User: How can a nanobody grip a helical surface where aromatic and aliphatic side chains lie among charged ones, covering the greasy parts without stranding a charge away from water? The target is an Hpt domain-containing protein from Sphingobacteriaceae.

Target sequence: MSDDNNAPKIDIDLSYLSDVANGSTEFIIDMIDIFIDQTPLYVKQLGLAIQEKNWKTVADISHKIKPTLAFMGVIKARDDMEEIESNARSLENLDEIQSKFNDLEIICNHLFVRLQQLKKELQTKL

Starting nanobody: QVQLVESGGGLVQAGGSLRLSCAASGRTFDIQIVGWFRQAPGKEREIVGAIIWDFPVAYYADSVRGRVTISRDYAQNTVYLQMNSLKPEDTAVYYCAATRDDDFLKALSPEGSDYWGQGTQVTVSS

Predicted starting complex, target first:
Amino acid sequence: MSDDNNAPKIDIDLSYLSDVANGSTEFIIDMIDIFIDQTPLYVKQLGLAIQEKNWKTVADISHKIKPTLAFMGVIKARDDMEEIESNARSLENLDEIQSKFNDLEIICNHLFVRLQQLKKELQTKL
Amino acid sequence: QVQLVESGGGLVQAGGSLRLSCAASGRTFDIQIVGWFRQAPGKEREIVGAIIWDFPVAYYADSVRGRVTISRDYAQNTVYLQMNSLKPEDTAVYYCAATRDDDFLKALSPEGSDYWGQGTQVTVSS
């Protein structure tokens, strides 16, 4: 069942999303759907930009994804995107960007699984 | 260095609809979250709803949920507030506001926003 022995530990804290939702289960489900639908596109584009060493595009994508990661309560991933953005704009510590992107991919893969499970659980309570 | 300009306000009969626009210009890349607020005479400014600038994630206050929709036109850097089934209690000056911060809960408070528009008057007659 669990599939990642070397994955970064992901503590998904849904209290933030719950606070924003103010008790609306439907709102939480909608946000999960949007996150799962949109985030893989940004992650793919970020990976391609890193591979091409297009540091402006790397910074721009990292900037844009931060509020969504913060919204879903994945603060470690949000902080990693802020560091990637800063490093790419300043052209410093570029060798750290690939590692942080690899961590983002692992975090997002786990998060998608956990969010699908949460969505199913919430739907049984409707 | 972001300018926000609201438009679309006016006089409407109860039960009617209005669409407000918030056009952003300047350093719009800095925008992370856009909120719509309103202030009735003698009352404090209150949140109507908010949207993440680069994702279709939107929150709506309970008093307007089901009657309003926030959307964005990415080509024109404009955020819309579509209001339906308007009530006299919706009479207020409506403001759009934007944050550079990716903390969505912070954006739901008037104190958390970095940029404000001038406001547009909506008057709903009985």
């Amino acid at each position: 069942m669990s599939d990642d022995n070397n994955a970064p530990k992901i503590d998904i804290d849904l209290s933030y999303l719950s606070d924003v939702a103010n008790g609306s289960t439907e709102f939480i489900i909608d946000m999960i759907d949007i996150f799962i639908d949109q985030t893989p596109l940004y992650v793919k584009q970020l990976g391609l930009a890193i591979q091409e060493k297009n540091w402006k595009t790397v910074a721009d994508i990292s900037h844009k994804i931060k509020p969504t990661l913060a919204f879903m309560g994945v603060i470690k991933a949000r902080d990693d995107m802020e560091e990637i953005e800063s490093n790419a704009r300043s052209l410093e510590n570029l060798d750290e960007i690939q590692s942080k992107f690899n961590d983002l991919e692992i975090i997002c893969n786990h998060l998608f699984v956990r969010l699908q499970q949460l969505k199913k659980e919430l739907q049984t309570k409707l | 260095q972001v300018q926000l300009v609201e438009s679309g306000g006016g006089l409407v009969q109860a039960g009617g609809s209005l669409r407000l626009s918030c056009a952003a210009s300047g350093r719009t890349f800095d925008i992370q979250i856009v909120g719509w607020f309103r202030q009735a005479p003698g009352k404090e400014r209150e949140i109507v709803g908010a949207i993440i600038w680069d994702f279709p994630v939107a929150y709506y206050a309970d008093s307007v949920r089901g009657r309003v929709t926030i959307s964005r036109d990415y080509a024109q850097n404009t955020v819309y507030l579509q209001m339906n089934s308007l009530k006299p209690e919706d009479t207020a000056v409506y403001y759009c506001a934007a944050t550079r911060d990716d903390d969505f809960l912070k954006a739901l408070s008037p104190e958390g926003s970095d940029y404000w528009g001038q406001g547009t008057q909506v008057t709903v007659s009985s």

Model: Each mutant tests that balance against the parent sequence, the best design so far. All structures and outcomes here come from computational prediction, and none is confirmed by experiment. Replacements are always in the binder, and numbering runs sequentially along each chain, without an antibody scheme.

User: What does p.Asp102Tyr do in CDR3?

Model: Predicted binding is essentially unchanged. Asp102 forms a salt bridge with target Arg78 and lies against Lys66 and Pro67. Tyrosine keeps Pro67 and reaches target Ala70 and Phe71, while the pose shifts and CDR1 loses some packing. The new hydrophobic contact may just offset the losses, and the parent sequence stays.

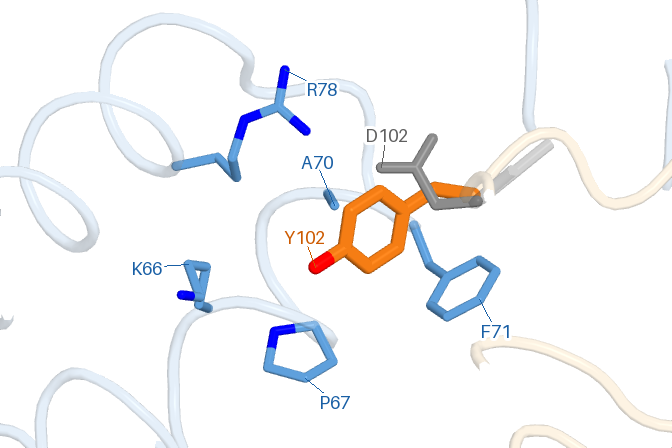
The p.Asp102Tyr site, with the old binder laid onto the new pose, shows the old side chain in gray, the new in orange, and target Lys66, Pro67, Ala70, Phe71 and Arg78 in blue. Each close-up shows one of several predicted models, with close polar atoms joined by dashes; the text follows the consensus of the predictions, so the two can differ.

User: And p.Phe104Trp, in the same loop?

Model: It is predicted to be neutral and is not kept. Both residues touch target Val20 and Phe71 and hydrogen-bond to Tyr16 through the backbone, though tryptophan no longer packs against Tyr16. The patch seems to accept a larger ring without rewarding it.

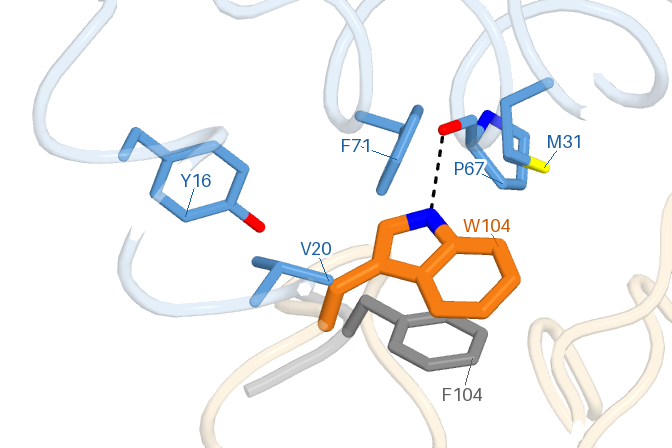
The p.Phe104Trp site is shown with target Tyr16, Val20 and Phe71.

User: What about p.Phe55Leu + p.Asp103Leu?

Model: This mutant underperforms in silico. In the parent sequence, Phe55 of CDR2 rests against target Gln38, Tyr42 and Thr68, and binder Asp103 hydrogen-bonds to target Tyr16. Leucine offers neither the ring nor the polar group, but the mutant cannot be placed reliably, so either loss could be responsible.

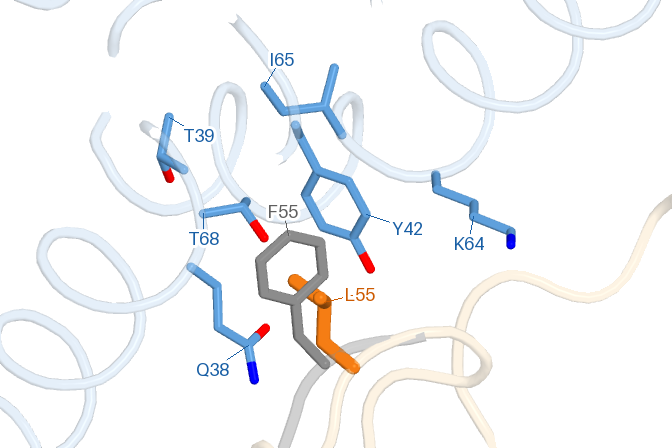
The p.Phe55Leu replacement appears beside target Gln38, Tyr42 and Thr68.

User: How does p.Asp103Trp + p.Leu105Lys fare in CDR3?

Model: Predicted binding is improved, and this becomes the parent sequence. Trp103 trades the hydrogen bond to target Tyr16 for packing against Tyr16, Ala70 and Ile75. Lys105 keeps the backbone bond to target Tyr16, gives up leucine's contact with Val20 and forms a salt bridge with Asp19. Covering nonpolar surface and pairing charges may both help, but their shares cannot be separated.

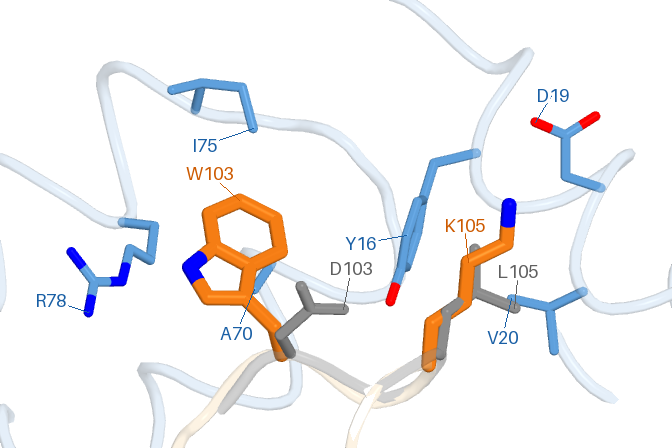
The p.Asp103Trp + p.Leu105Lys sites are drawn with target Tyr16, Asp19, Val20, Ala70 and Ile75.

User: What happens with p.Ala58Pro in CDR2?

Model: It outperforms the parent sequence in silico and is carried forward. Alanine only grazes target Phe27 and Met31, and proline only Phe27, so direct contact explains little. Nearby, binder Val57 exchanges target Phe71 for Phe27 and Asp30, while binder Ile52 picks up Phe71. Proline restricts the backbone and may favor a useful loop shape.

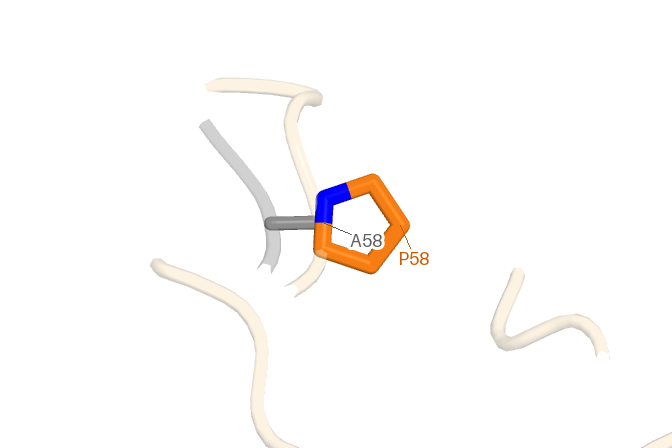
The p.Ala58Pro site is shown with no target residue close enough to draw.

User: And p.Asp54Asn + p.Phe55Ala + p.Phe104Gly?

Model: Predicted binding is sharply reduced, with no dependable pose. In the parent sequence, Asp54 touches target Lys64, Phe55 meets target Ile34, Gln38, Tyr42 and Thr68, and Phe104 covers target Val20 and Phe71. Removing both rings plausibly strips packing from CDR2 and CDR3 at once.

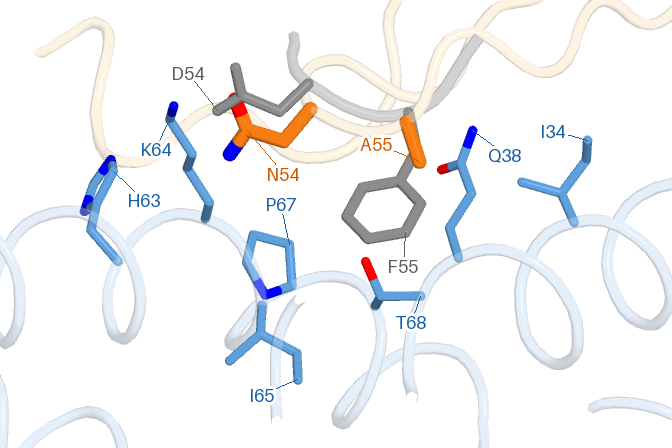
The p.Asp54Asn + p.Phe55Ala sites appear with target Ile34, Gln38, Lys64 and Thr68.

User: What of p.Trp103Asp + p.Lys105Leu + p.Pro110Ala, all in CDR3?

Model: The combination is predicted to be deleterious. Asp103 regains its hydrogen bond to target Tyr16, and Leu105 its contact with target Val20, but the tryptophan packing and the salt bridge to target Asp19 disappear. This fits the earlier gain from Trp103 and Lys105. Position 110 makes no lasting contact either way, though an indirect effect is possible.

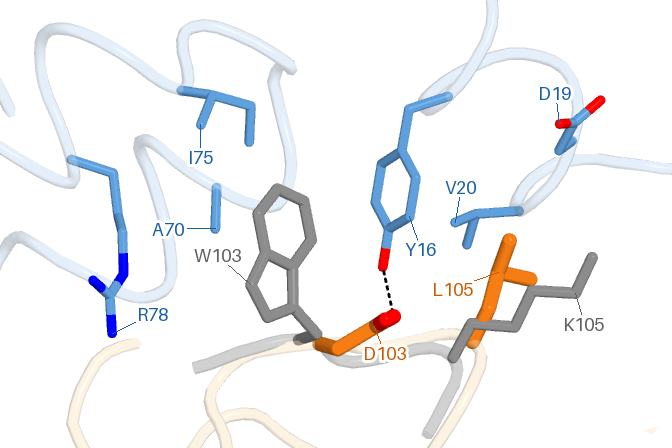
The p.Trp103Asp + p.Lys105Leu sites are shown with target Tyr16, Asp19, Val20, Ala70 and Ile75.

User: How about p.Phe29Asn + p.Ile52Val + p.Tyr59Val, across CDR1 and CDR2?

Model: It underperforms by a wide margin in silico. Beforehand, Phe29 makes a backbone hydrogen bond to target His63, Ile52 contacts target Pro67 and Phe71, and Tyr59 leans on target Phe27. Shrinking them together may cost too much packing, but without a reliable pose the cause stays open.

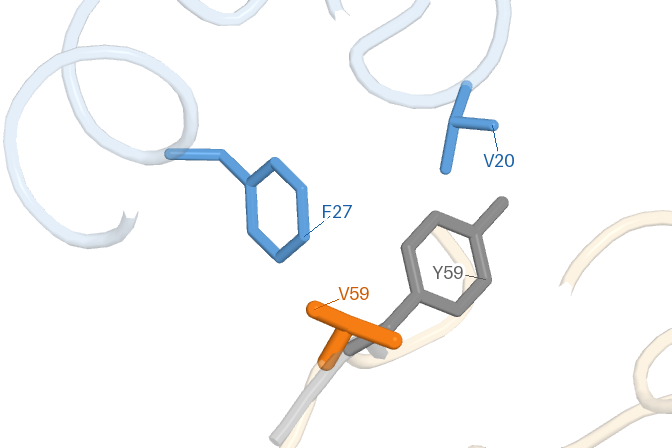
The p.Tyr59Val site, with the mutant laid onto the earlier design's pose, appears with target Val20 and Phe27.

User: What does p.Phe55Ser + p.Lys105Leu do?

Model: It is predicted to be strongly deleterious, and its placement is uncertain. Serine is probably too small and polar to fill the ring's place by target Ile34 and Tyr42, and leucine cannot make lysine's salt bridge with target Asp19.

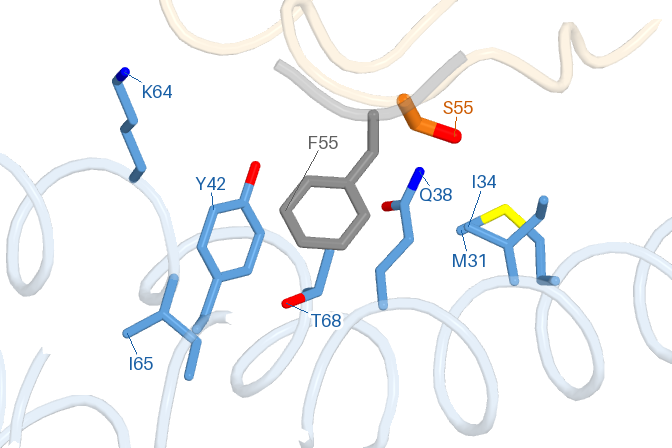
The p.Phe55Ser replacement is drawn with target Ile34, Gln38, Tyr42 and Thr68.

User: And p.Phe29Ser + p.Gln32Leu + p.Arg100Leu, in CDR1 and CDR3?

Model: Predicted binding is greatly improved, giving a new parent sequence. Leu32 loses glutamine's hydrogen bonding to target His63 but still lies against His63 and Pro67, whose rings may suit a nonpolar neighbor. Ser29 only brushes the target, and the backbone bond to His63 passes from binder position 29 to binder Asp30. Leu100 skims His63, where arginine had no steady contact, and binder Asp54 gains a hydrogen bond to target Tyr42. The loops may settle better, but no single replacement can take the credit.

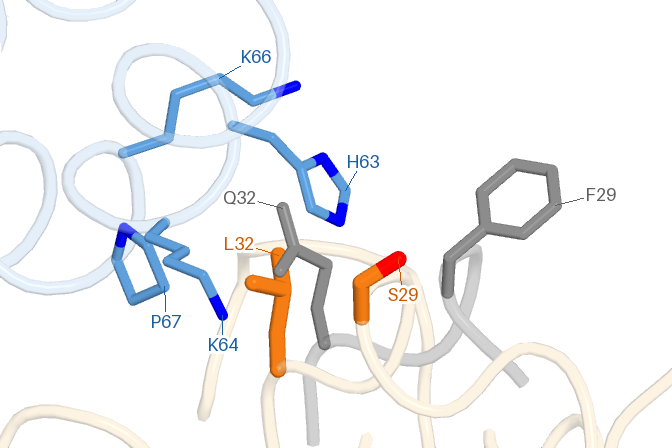
The p.Phe29Ser + p.Gln32Leu sites appear with target His63, Lys64, Lys66 and Pro67.

User: What follows from p.Leu32Trp + p.Asp54Met + p.Lys105Asn?

Model: Predicted binding is much reduced, and no trustworthy pose emerges. Tryptophan may crowd leucine's spot at target His63 and Pro67. Methionine lacks the carboxylate to bond with target Tyr42, and asparagine lacks the charge to pair with target Asp19.

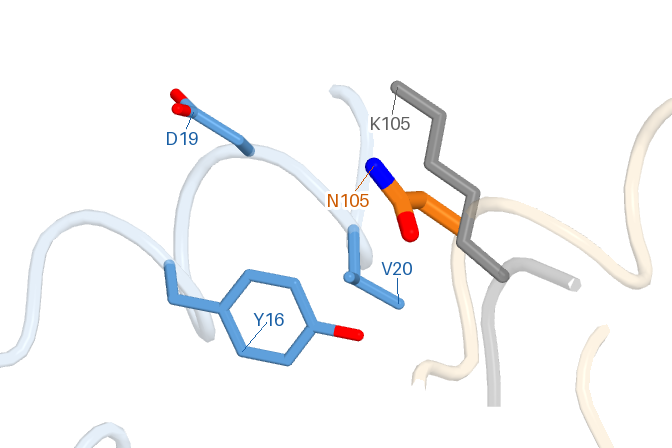
The p.Lys105Asn site is shown with target Tyr16, Asp19 and Val20.

User: How does p.Phe55Ser + p.Asp102Leu + p.Trp103Tyr compare?

Model: It underperforms severely in silico. It removes the Phe55 ring and the charge facing target Arg78, and shrinks the aromatic group beside target Tyr16, Ala70 and Ile75. Any of these could matter, as the new contacts cannot be modelled with confidence.

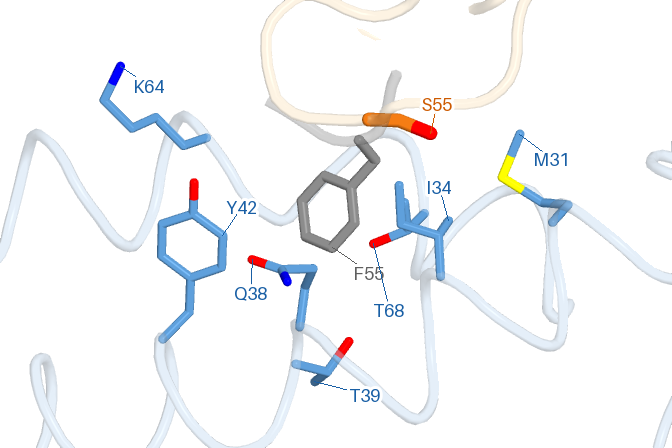
The p.Phe55Ser site, with the mutant laid onto the earlier design's pose, appears with target Ile34, Gln38, Tyr42 and Thr68.

User: What about p.Asp30Leu + p.Ile52Val + p.Leu100Arg, one in each CDR?

Model: This mutant is predicted to be beneficial and becomes the parent sequence. Leu30 keeps the backbone bond to target His63, and Arg100 skims that histidine as leucine did. Val52 holds target Pro67 but loses Met31 and Phe71, while binder Lys105 adds packing against target Asp19. These contacts do not clearly explain the gain. Valine at 52 also appears in an earlier, much poorer mutant, so a combination's result need not apply to each member.

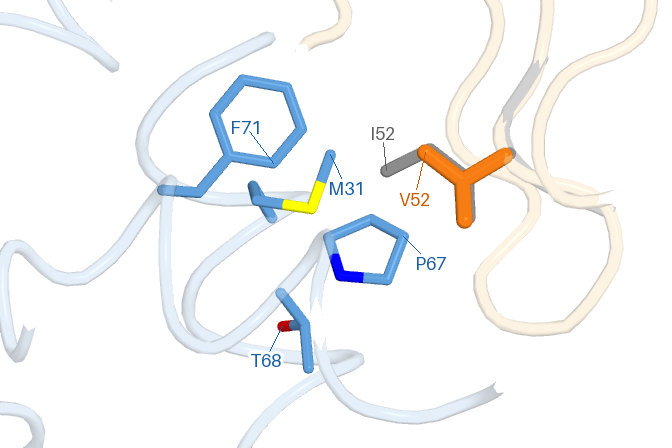
The p.Ile52Val replacement is drawn with target Met31, Pro67, Thr68 and Phe71.

User: And p.Asp54Trp + p.Trp103Phe + p.Phe104Val?

Model: Predicted binding is greatly reduced. Trp54 bonds to target Tyr42 through the backbone, replacing aspartate's hydrogen bond, and binder framework Tyr74 loses its bond to target Lys64. Val104 retains target Phe71 but no longer reaches Val20. Phe103 keeps target Tyr16 and Ala70 and adds Ile75 and Arg78, which apparently does not compensate.

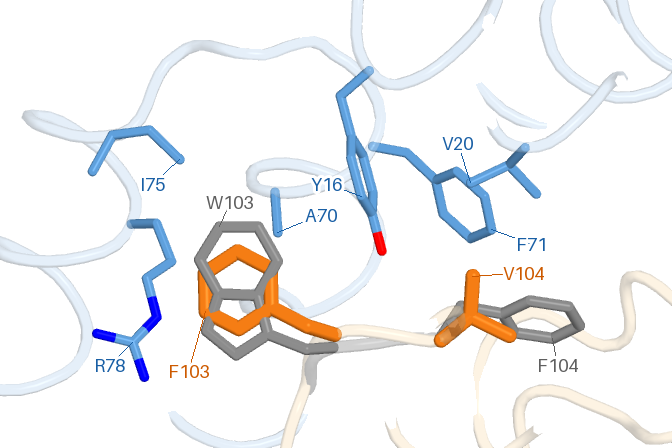
The p.Trp103Phe + p.Phe104Val sites appear with target Tyr16, Val20, Ala70, Phe71, Ile75 and Arg78.

User: What does p.Asp54Tyr + p.Phe55Val + p.Asp102Ala give?

Model: A strongly deleterious effect is predicted, with the pose unresolved. The aspartates that bond to target Tyr42 and Arg78 are gone, and valine has less reach than phenylalanine. Alanine should relieve the repulsion between binder Asp102 and target Glu82, but any such benefit seems outweighed.

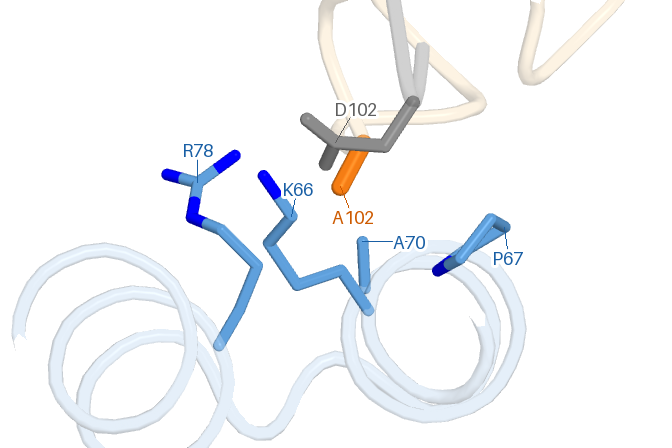
The p.Asp102Ala site is shown with target Lys66, Pro67, Ala70 and Arg78.

User: How about p.Asp54Trp + p.Phe55Leu + p.Phe104Leu?

Model: In silico it underperforms heavily, yielding no reliable pose. Leucines stay hydrophobic but may not reproduce the rings' fit against target Tyr42 and Thr68 or Val20 and Phe71. Putting bulky tryptophan in aspartate's place by target Tyr42 and Lys64 could also contribute.

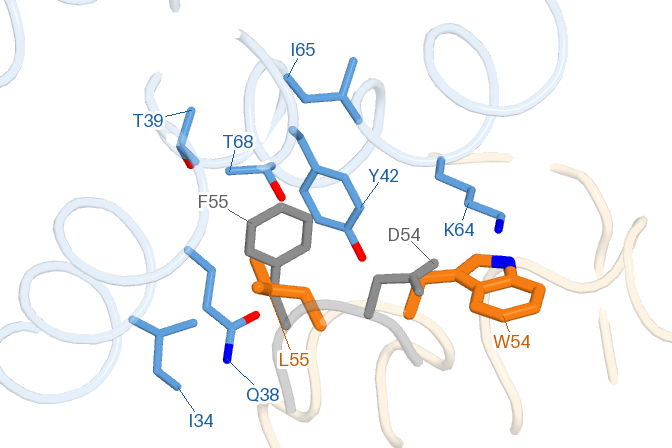
The p.Asp54Trp + p.Phe55Leu sites are drawn with target Ile34, Gln38, Tyr42, Lys64 and Thr68.

User: Which design comes out best overall?

Model: The one carrying p.Phe29Ser + p.Asp30Leu + p.Gln32Leu + p.Ile52Val + p.Ala58Pro + p.Asp103Trp + p.Leu105Lys. Its predicted binding is greatly improved over the start, and its interface is modelled with confidence.

Final sequence: QVQLVESGGGLVQAGGSLRLSCAASGRTSLILIVGWFRQAPGKEREIVGAIVWDFPVPYYADSVRGRVTISRDYAQNTVYLQMNSLKPEDTAVYYCAATRDDWFKKALSPEGSDYWGQGTQVTVSS

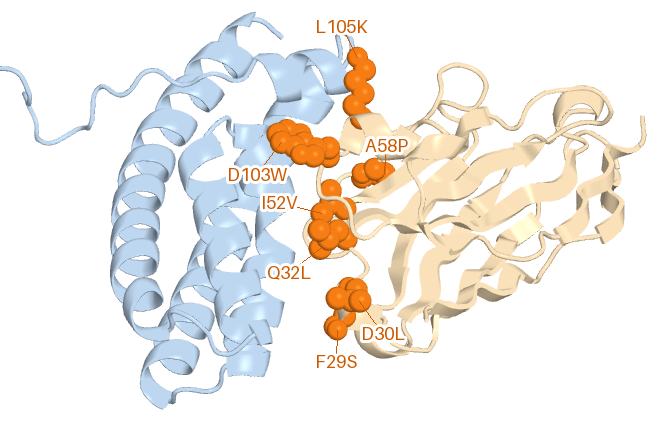
The whole final complex shows the target in pale blue and the binder in pale orange, with side chains that differ from the start as orange spheres.

User: What does this target want from a binder?

Model: The predictions favor aromatic packing flanked by matched polar groups. In CDR2, Phe55 sits among target Ile34, Gln38, Tyr42, Ile65 and Thr68, with binder Asp54 bonding to Tyr42. Binder Pro56 and Val57 add nonpolar contact, and proline at 58 is the only gain isolated by a single replacement.

In CDR3, they favor tryptophan at 103 against target Tyr16 and Ala70, phenylalanine or tryptophan at 104 over target Val20 and Phe71, and lysine at 105 opposite target Asp19. Binder Asp102 pairs with target Arg78, although tyrosine is tolerated in the starting design. In CDR1, they favor a backbone bond to target His63 and a medium-sized nonpolar residue at 32.

They disfavor mutants that lose the ring at 55 or 104, replace Asp54, or give up Lys105. Those changes always come with others, so each warning rests on a recurring pattern and is not an isolated effect.